Side-chain substitutions in a minibinder against a Cupriavidus universal stress protein

The target is a universal stress protein from Cupriavidus.

Target sequence: MFKTILVAIDGSRSAERALDQAIDIARAMQSRIEVLHITVDPDFLFDTSVLAPMEIRNRMIERGKKVLNVADERLRAAGVTHRATLLEESATPGQVPSVICMHADATNADLIVMGTHGLRGIRRLVLGSAAEGVIRQTAKPVLLVKSELPE

Starting binder sequence: VFPASASIVVVAMPLDRRGSPYLWAVVDFSKGQLWYSEDGDRDIDNWERGDITRAEFLDFLEELDRRWRELAR

This is the structural model for those sequences.
């Protein structure tokens, strides 16, 4: 029986479906959910940004707060014990898997749940880079959820 | 070949402490279909196939949790 489920969310539709799956599992197994959002470094994405770097960073943090507030409301409505964490210290996209795995260890998560962009390849299972990084780095079970609707 | 569907779930877990063999499972709840491999093979044409309900998927996850706890000891 999973006791603690880590759900990493970014506001995408696949992350919303991942949270749906985590809620269903948590209700069936009486698990608690650790919800995590990681702020991604905007300087990596904007070499010549018109906006000041601090202003862009603050926008990403405020977006992250909104993402977590929506998840919090859904978890409360579902009656699932949970804690939401926003990591305001920016991460590059390449650092995201390590941050997820470190948080899973710190919270003693028994299952990592996250969205994926898709199952690519006709013959081979091909995942997104974040999912590949998490799977490579952790020995914990990983559950990936794909939304079939376009983002 | 994975079906294009609205509800695809992938489960990934090592089966021993060294991370090999490795379990892959893909579930399409809209069609009640399961594909899986226990040897870490990502060539989906070589995977086992079957049917699965939502309730059977939860039972499957309980078994994976039990196995993972044994590995984590």
């Amino acid at each position: 029986m999973f006791k603690t489920i880590l759900v990493a969310i970014d506001g995408s539709r696949s992350a919303e479906r991942a949270l749906d799956q985590a809620i269903d599992i948590a209700r069936a197994m009486q698990s608690r959910i650790e919800v995590l959002h990681i702020t991604v470094d905007p300087d990596f994405l904007f070499d010549t940004s018109v906006l000041a770097p601090m202003e862009i960073r603050n926008r990403m943090i405020e977006r992250g707060k909104k993402v977590l507030n929506v998840a919090d409301e859904r978890l409360r409505a579902a009656g699932v014990t949970h804690r939401a964490t926003l990591l305001e210290e920016s991460a590059t996209p390449g650092q995201v898997p390590s941050v997820i795995c470190m948080h899973a260890d710190a919270t003693n998560a028994d299952l990592i749940v996250m969205g994926t962009h898709g199952l690519r390849g006709i013959r081979r299972l091909v995942l997104g880079s974040a999912a590949e990084g998490v799977i490579r780095q952790t020995a914990k079970p990983v559950l990936l959820v794909k939304s079939e609707l376009p983002e | 070949v994975f079906p294009a569907s609205a509800s695809i779930v992938v489960v990934a877990m090592p089966l021993d402490r060294r991370g090999s063999p490795y379990l892959w499972a893909v579930v399409d709840f809209s069609k009640g279909q399961l594909w899986y491999s226990e040897d870490g093979d990502r060539d989906i044409d070589n995977w086992e196939r079957g049917d699965i309900t939502r309730a059977e998927f939860l039972d499957f996850l309980e078994e994976l949790d039990r196995r993972w706890r044994e590995l984590a000891r």

Every structure and outcome here reflects a computed view of the interface rather than a laboratory measurement.

1. Incorporating V11→I + R42→V + L58→E into the starting binder, the first reference, is predicted to reduce affinity greatly. The variant cannot be placed reliably, so only the old contacts offer clues. Binder V11 touches target L143, loop residue R42 forms a salt bridge with target E132, and helical L58 rests against target I25 and A28. Losing the bridge or putting a charge against a nonpolar surface could each be costly.

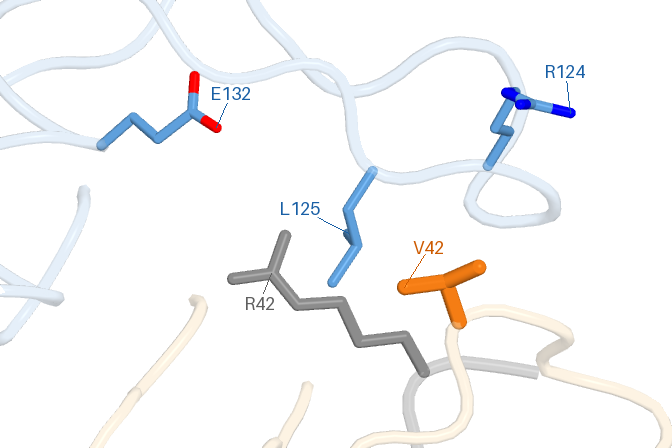
R42→V near target R124, L125 and E132, with the old side chain gray, the new one orange and target residues blue. The close-ups each come from a single predicted structure, whose polar contacts are dashed; the text counts only contacts that most of the models share.

2. For P14→A + R42→Q + L61→F, predicted binding falls sharply, and no dependable complex emerges. In the reference, binder P14 meets target A139, and L61 fits against target I25 and L143. Phenylalanine may crowd that site, while neutral glutamine cannot reproduce the salt bridge of R42.

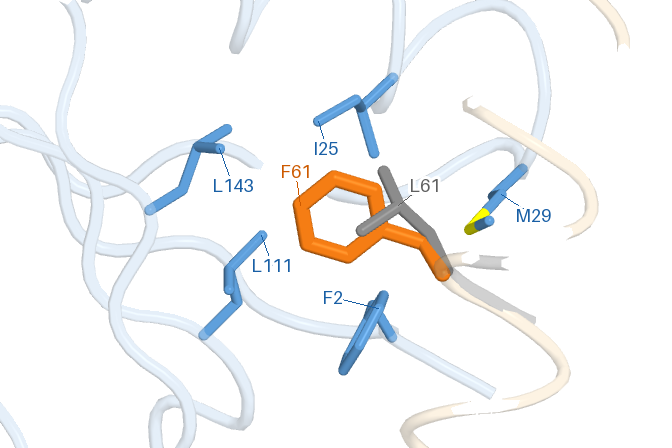
L61→F among target F2, I25, M29, L111 and L143.

3. V10→Q is predicted to be far worse, leaving the binding mode uncertain. V10 lies in the binder's first strand, hydrogen-bonding through its backbone to target L144 while its side chain touches target L119 and L144. This lone substitution suggests that a polar amide is poorly suited to these leucines.

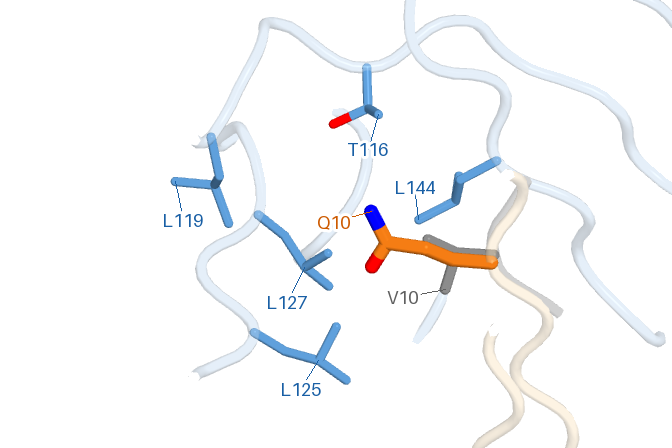
V10→Q with target T116, L119, L125, L127 and L144.

4. One would expect the F2→V + I44→A + R54→M variant to bind much more weakly than the reference. Binder position 2 makes no consistent contact in either form. A44 keeps the loop's backbone hydrogen bond to target R123 but loses isoleucine's reach to target R124 and L125. In the helix, M54 gives up a salt bridge to target D24 and a hydrogen bond to target Q21. Either set of losses may contribute.

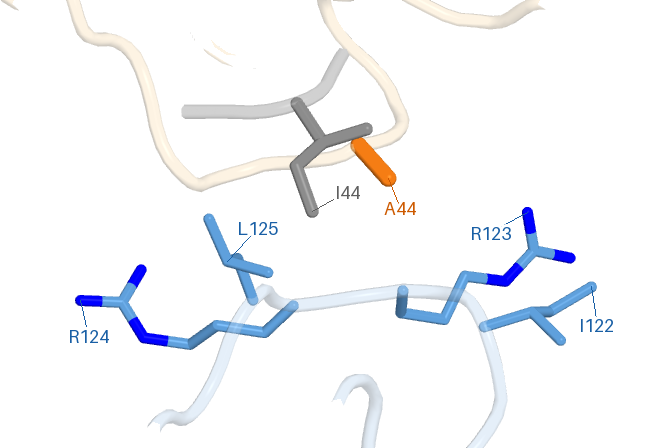
I44→A beside target I122, R123, R124 and L125.

5. Introducing A6→F + D43→K + R69→K should, by prediction, greatly weaken binding, and the resulting placement is unreliable. Binder A6 originally touches target E148, D43 grazes target R123, and R69 bonds to target D110 and the backbone of target M1. K43 could be repelled by R123, and K69 keeps its charge but lacks arginine's hydrogen-bonding geometry.

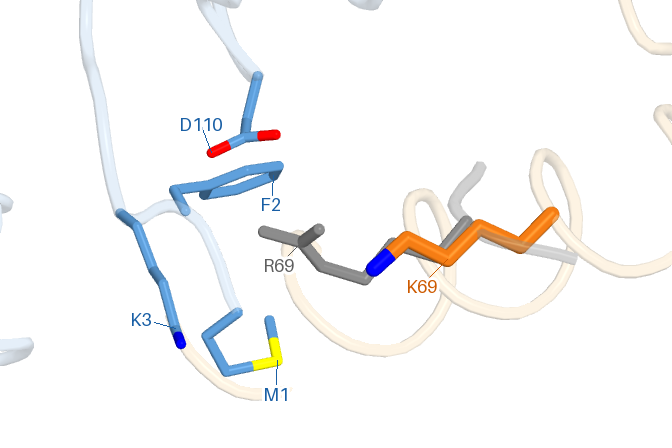
R69→K near target M1, F2, K3 and D110.

6. With A4→D + E62→D + R69→N, computed binding drops steeply and no orientation is convincing. Binder A4 has no regular partner, but the helix substitutions shorten side chains that reach the target: E62 to target M29, and R69 to target M1 and D110. Lost reach and lost positive charge are both plausible causes.

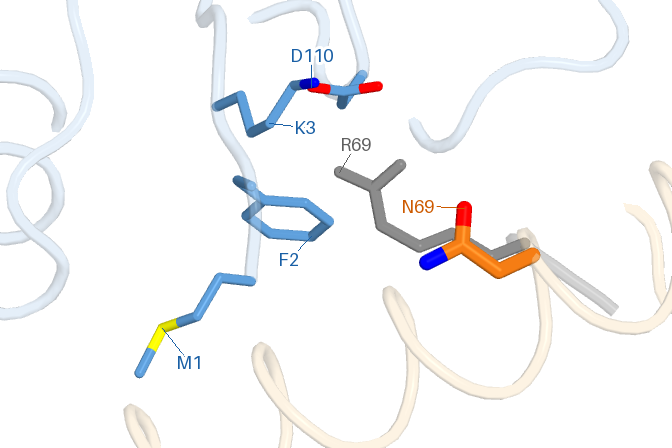
R69→N near target M1, F2, K3 and D110.

7. The prediction for M13→N + R42→N is far worse, without a trustworthy complex. Binder M13 normally offers a nonpolar surface to target P141, which short, polar asparagine would cover poorly. The salt bridge to target E132 is also forfeited, and the two effects cannot be separated.

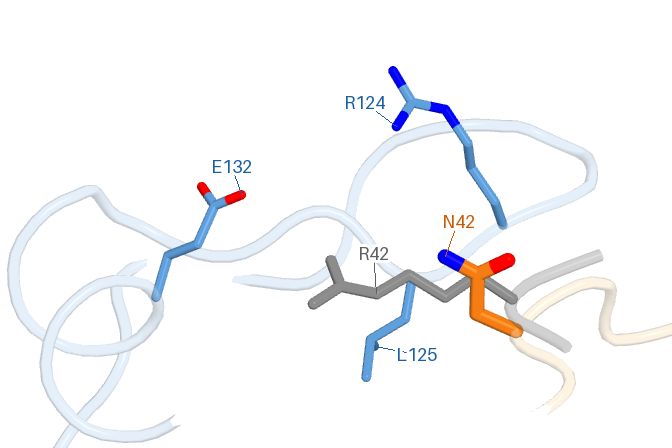
R42→N with target R124, L125 and E132.

8. The A12→P + R42→Y + L61→I variant is expected to bind much less tightly, and its position is unresolved. Binder A12 touches target I135 and pairs with the backbone of target V142. Proline has no amide hydrogen and may disrupt that pairing, although removing the charge at 42 and reshaping residue 61 could also matter.

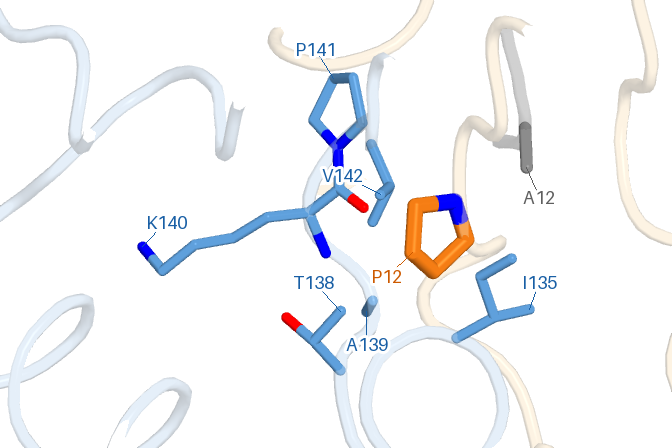
A12→P, with the variant laid onto the earlier design's pose, near target I135, T138, A139, K140, P141 and V142.

9. Incorporating V11→R + Y22→F lowers predicted affinity greatly. R11 hydrogen-bonds to the backbone of target A139 instead of touching target L143, and F22, in the second strand, only brushes target I135, which tyrosine contacted. The binder shifts, and its I8 loses backbone pairing with target K146. The new bond apparently cannot compensate for a disturbed strand.

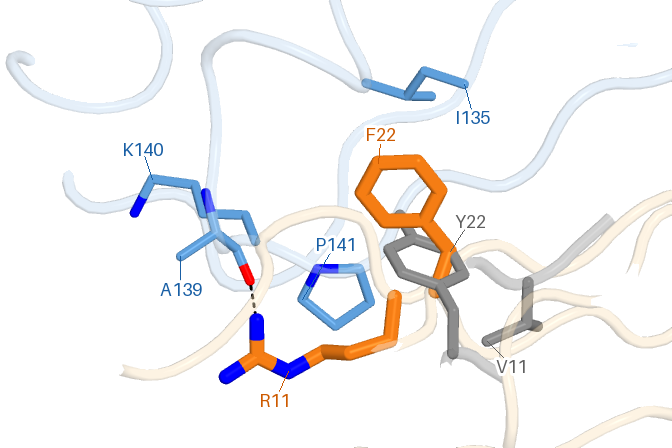
V11→R + Y22→F, with the old binder laid onto the new pose, near target I135, A139, K140 and P141.

10. For A4→G + V10→A + M13→Y, the predicted direction is steeply downward, with no credible docking. Alanine may be too small to reach target L119 and L144 as valine does, and tyrosine may fit poorly against target P141. Glycine adds flexibility at a position with no lasting contact.

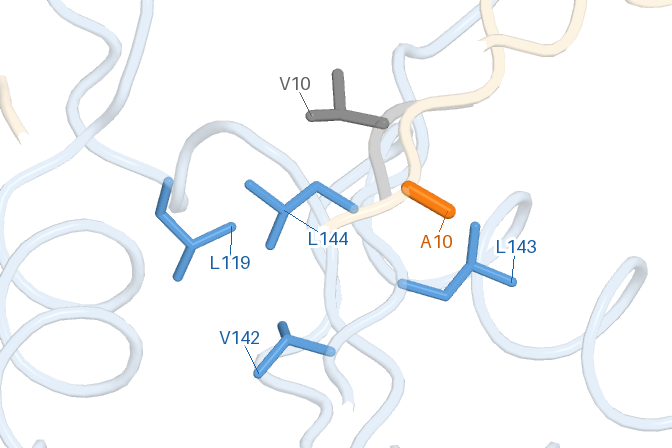
V10→A with target L119, V142, L143 and L144.

11. V1→D makes essentially no difference to the prediction. Neither residue at this binder terminus engages the target consistently, which probably explains why the charge is tolerated. The starting binder remains the reference.

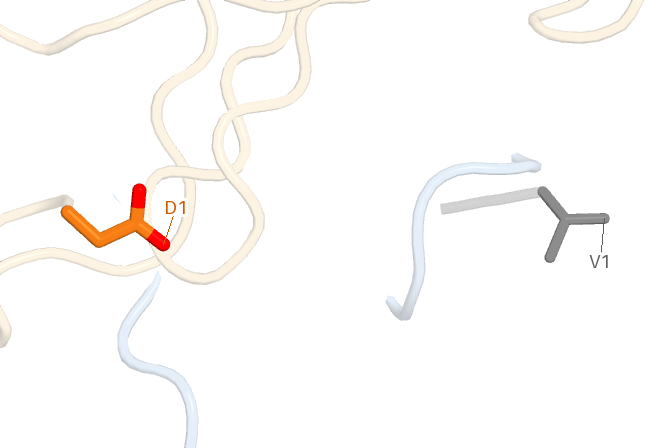
V1→D, with the old binder laid onto the new pose and no target residue near enough to draw.

12. One would expect V10→I + F57→Y to bind more tightly, and this variant becomes the reference. I10 preserves backbone pairing with target L144 and contact with target L119, while its side chain trades target L144 for L125. In the helix, Y57 exchanges contact with target L143 for a hydrogen bond to target Q21. Both the longer aliphatic group and the added hydroxyl plausibly suit their sites, but neither is tested alone.

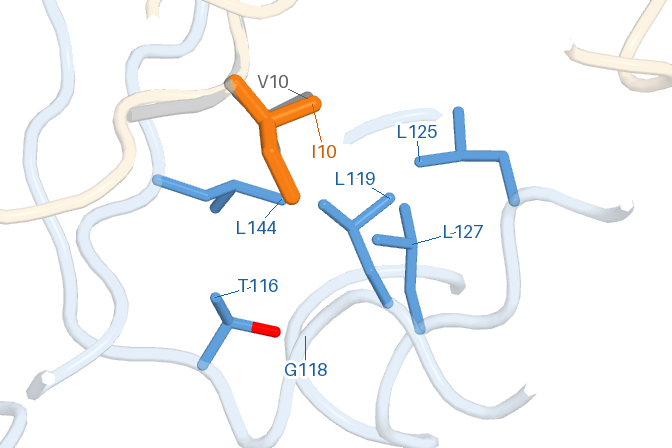
V10→I among target T116, G118, L119, L125, L127 and L144.

13. Incorporating F29→M leaves predicted affinity about the same. This binder loop residue now lies more fully against target Q21, but binder Y57 loses its hydrogen bond to that glutamine. The effects may cancel, and F29 is retained.

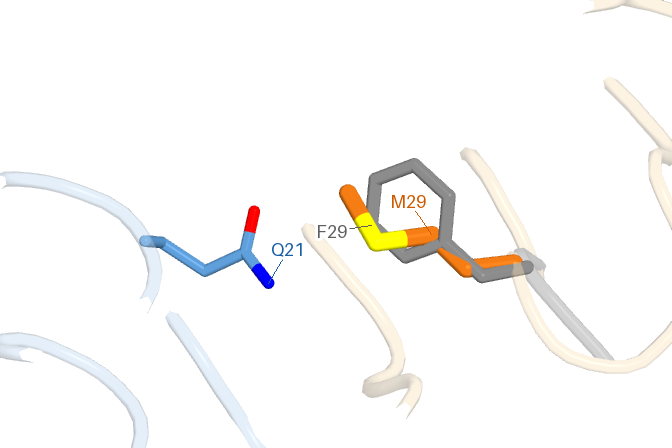
F29→M beside target Q21.

14. With D65→H, predicted binding rises, and the substitution is carried forward. The helical aspartate sits close to target D110, another negative charge. Histidine keeps the contacts with target M1 and F2, including the hydrogen bond to the M1 backbone, and now touches and hydrogen-bonds to D110. Replacing repulsion with a compatible polar contact is the likely benefit.

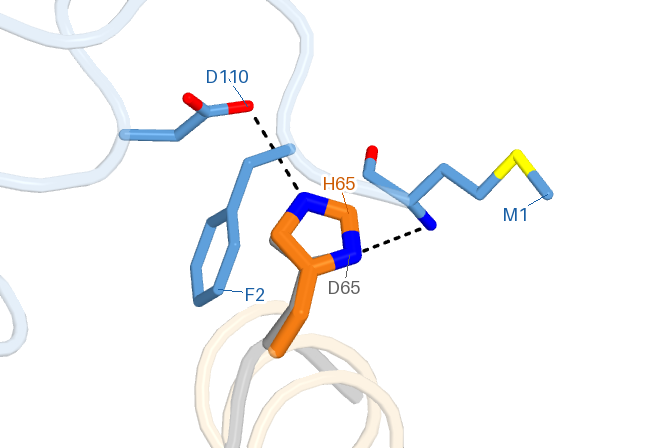
D65→H with target M1, F2 and D110.

15. S7→F + Y57→H + L61→M is predicted to be worse and is not kept. Binder F7 gains contact with target R17, Q21 and V145, and M61 extends to target F2 and L111. However, H57 no longer hydrogen-bonds to target Q21, and binder H65 loses its bond to target D110. Broader contact evidently does not guarantee a better fit.

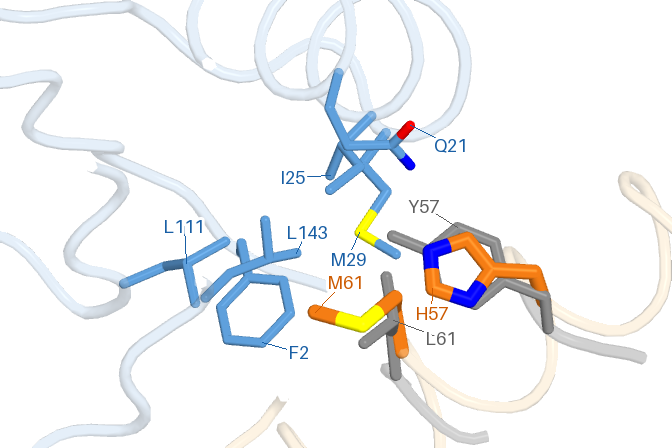
L61→M + Y57→H near target F2, Q21, I25, M29, L111 and L143.

16. The H65→F variant is expected to bind far more weakly than the reference. Phenylalanine touches target F2, L111 and P141 but cannot hydrogen-bond to target M1 or D110. The binder moves, and its W24 loses target L125 and L127. Histidine's polar atoms, rather than simply its ring, therefore seem to help position the helix.

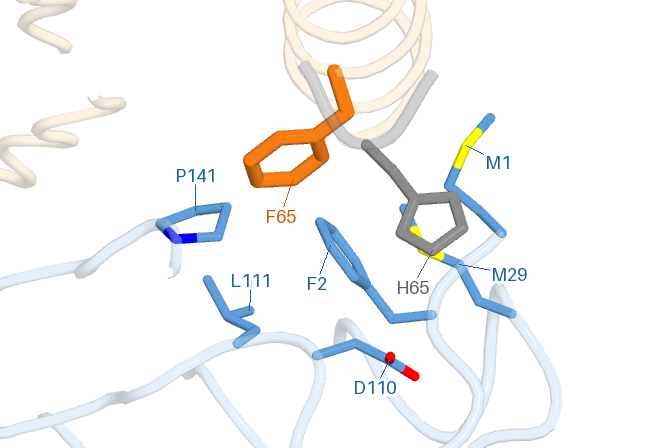
H65→F among target M1, F2, M29, D110, L111 and P141.

17. Introducing W68→Y is predicted to leave affinity roughly unchanged, so W68 stays. Tyrosine preserves the helix's contacts with target D110, K140 and P141, adding contact with target A139 and a hydrogen bond to K140. Elsewhere, binder L61 loses target L143. Either aromatic residue appears adequate here.

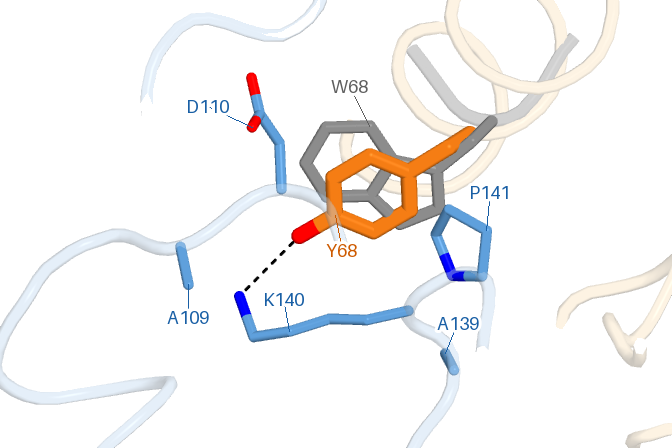
W68→Y with target A109, D110, A139, K140 and P141.

18. For I8→Y + V26→I + L64→V, the predicted direction is upward, giving a new reference. Y8 keeps the strand's backbone pairing with target K146, lies against that residue and hydrogen-bonds to the backbone of target L119. I26, in the second strand, makes fuller contact with L119, and helical V64 meets target P141 where leucine had no regular partner. These gains may jointly outweigh the lost salt bridge between binder R54 and target D24.

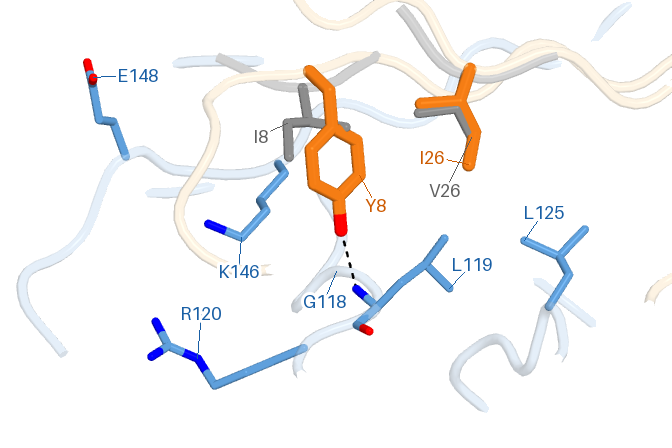
I8→Y + V26→I near target G118, L119, R120, L125, K146 and E148.

19. The computed verdict on I10→L + H65→K is far worse, and the reference stands. L10 keeps its backbone pairing and touches target L125 and L144, while K65 preserves histidine's contacts and forms a salt bridge with target D110. These contacts do not explain the decline. Losing β-branching in the strand or gaining flexibility at 65 remains conjecture.

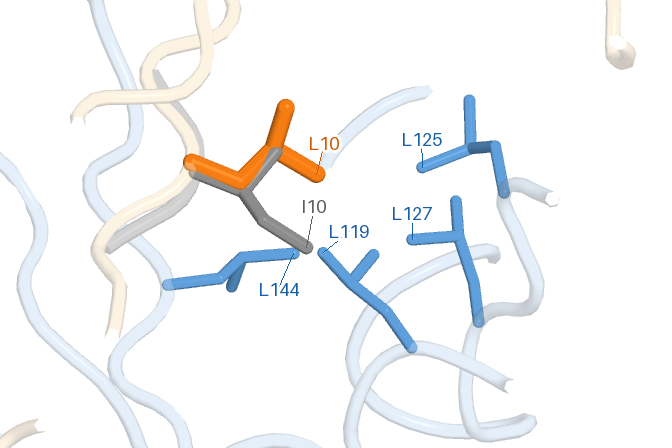
I10→L among target L119, L125, L127 and L144.

The best design comes from trial 18 and carries I8→Y + V10→I + V26→I + F57→Y + L64→V + D65→H. Its interface is modelled with confidence, and its predicted binding is far better than that of the starting binder.

Final binder sequence: VFPASASYVIVAMPLDRRGSPYLWAIVDFSKGQLWYSEDGDRDIDNWERGDITRAEYLDFLEEVHRRWRELAR

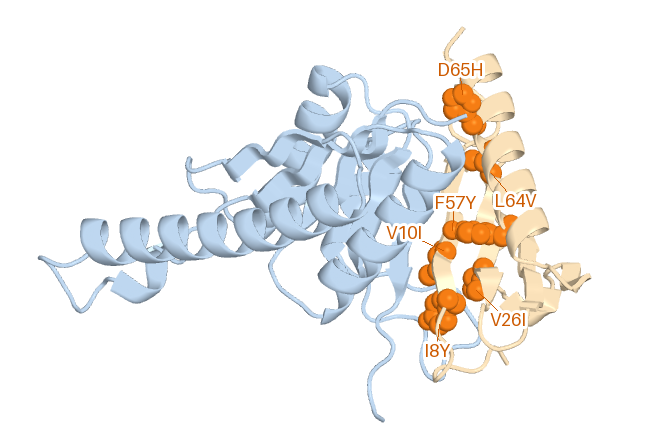
The whole final complex, with the target pale blue, the binder pale orange and side chains that differ from the start as orange spheres.

The predictions favor a binder strand whose residues 8, 10 and 12 pair with the backbone of target K146, L144 and V142. Position 10 appears to need a nonpolar side chain, with β-branched valine or isoleucine the supported choices. The best design surrounds it with Y8, W24, I26 and I44, covering target L119, L125, L127 and I135. It also retains R42 opposite target E132, although that arginine is never replaced alone.

Along the helix, the predictions favor histidine at 65, where it can hydrogen-bond near target M1 and D110, and accept tryptophan or tyrosine at 68 against target K140 and P141. With less certainty, they support Y57 toward target Q21 and aliphatic residues at 58, 61 and 64 against target A28, I25, L143 and P141.

The clearest choices to avoid are glutamine at 10 and aspartate or phenylalanine at 65. Arginine at 11, proline at 12, alanine at 44 and glutamate at 58 are also suspect, though each is seen only alongside other substitutions.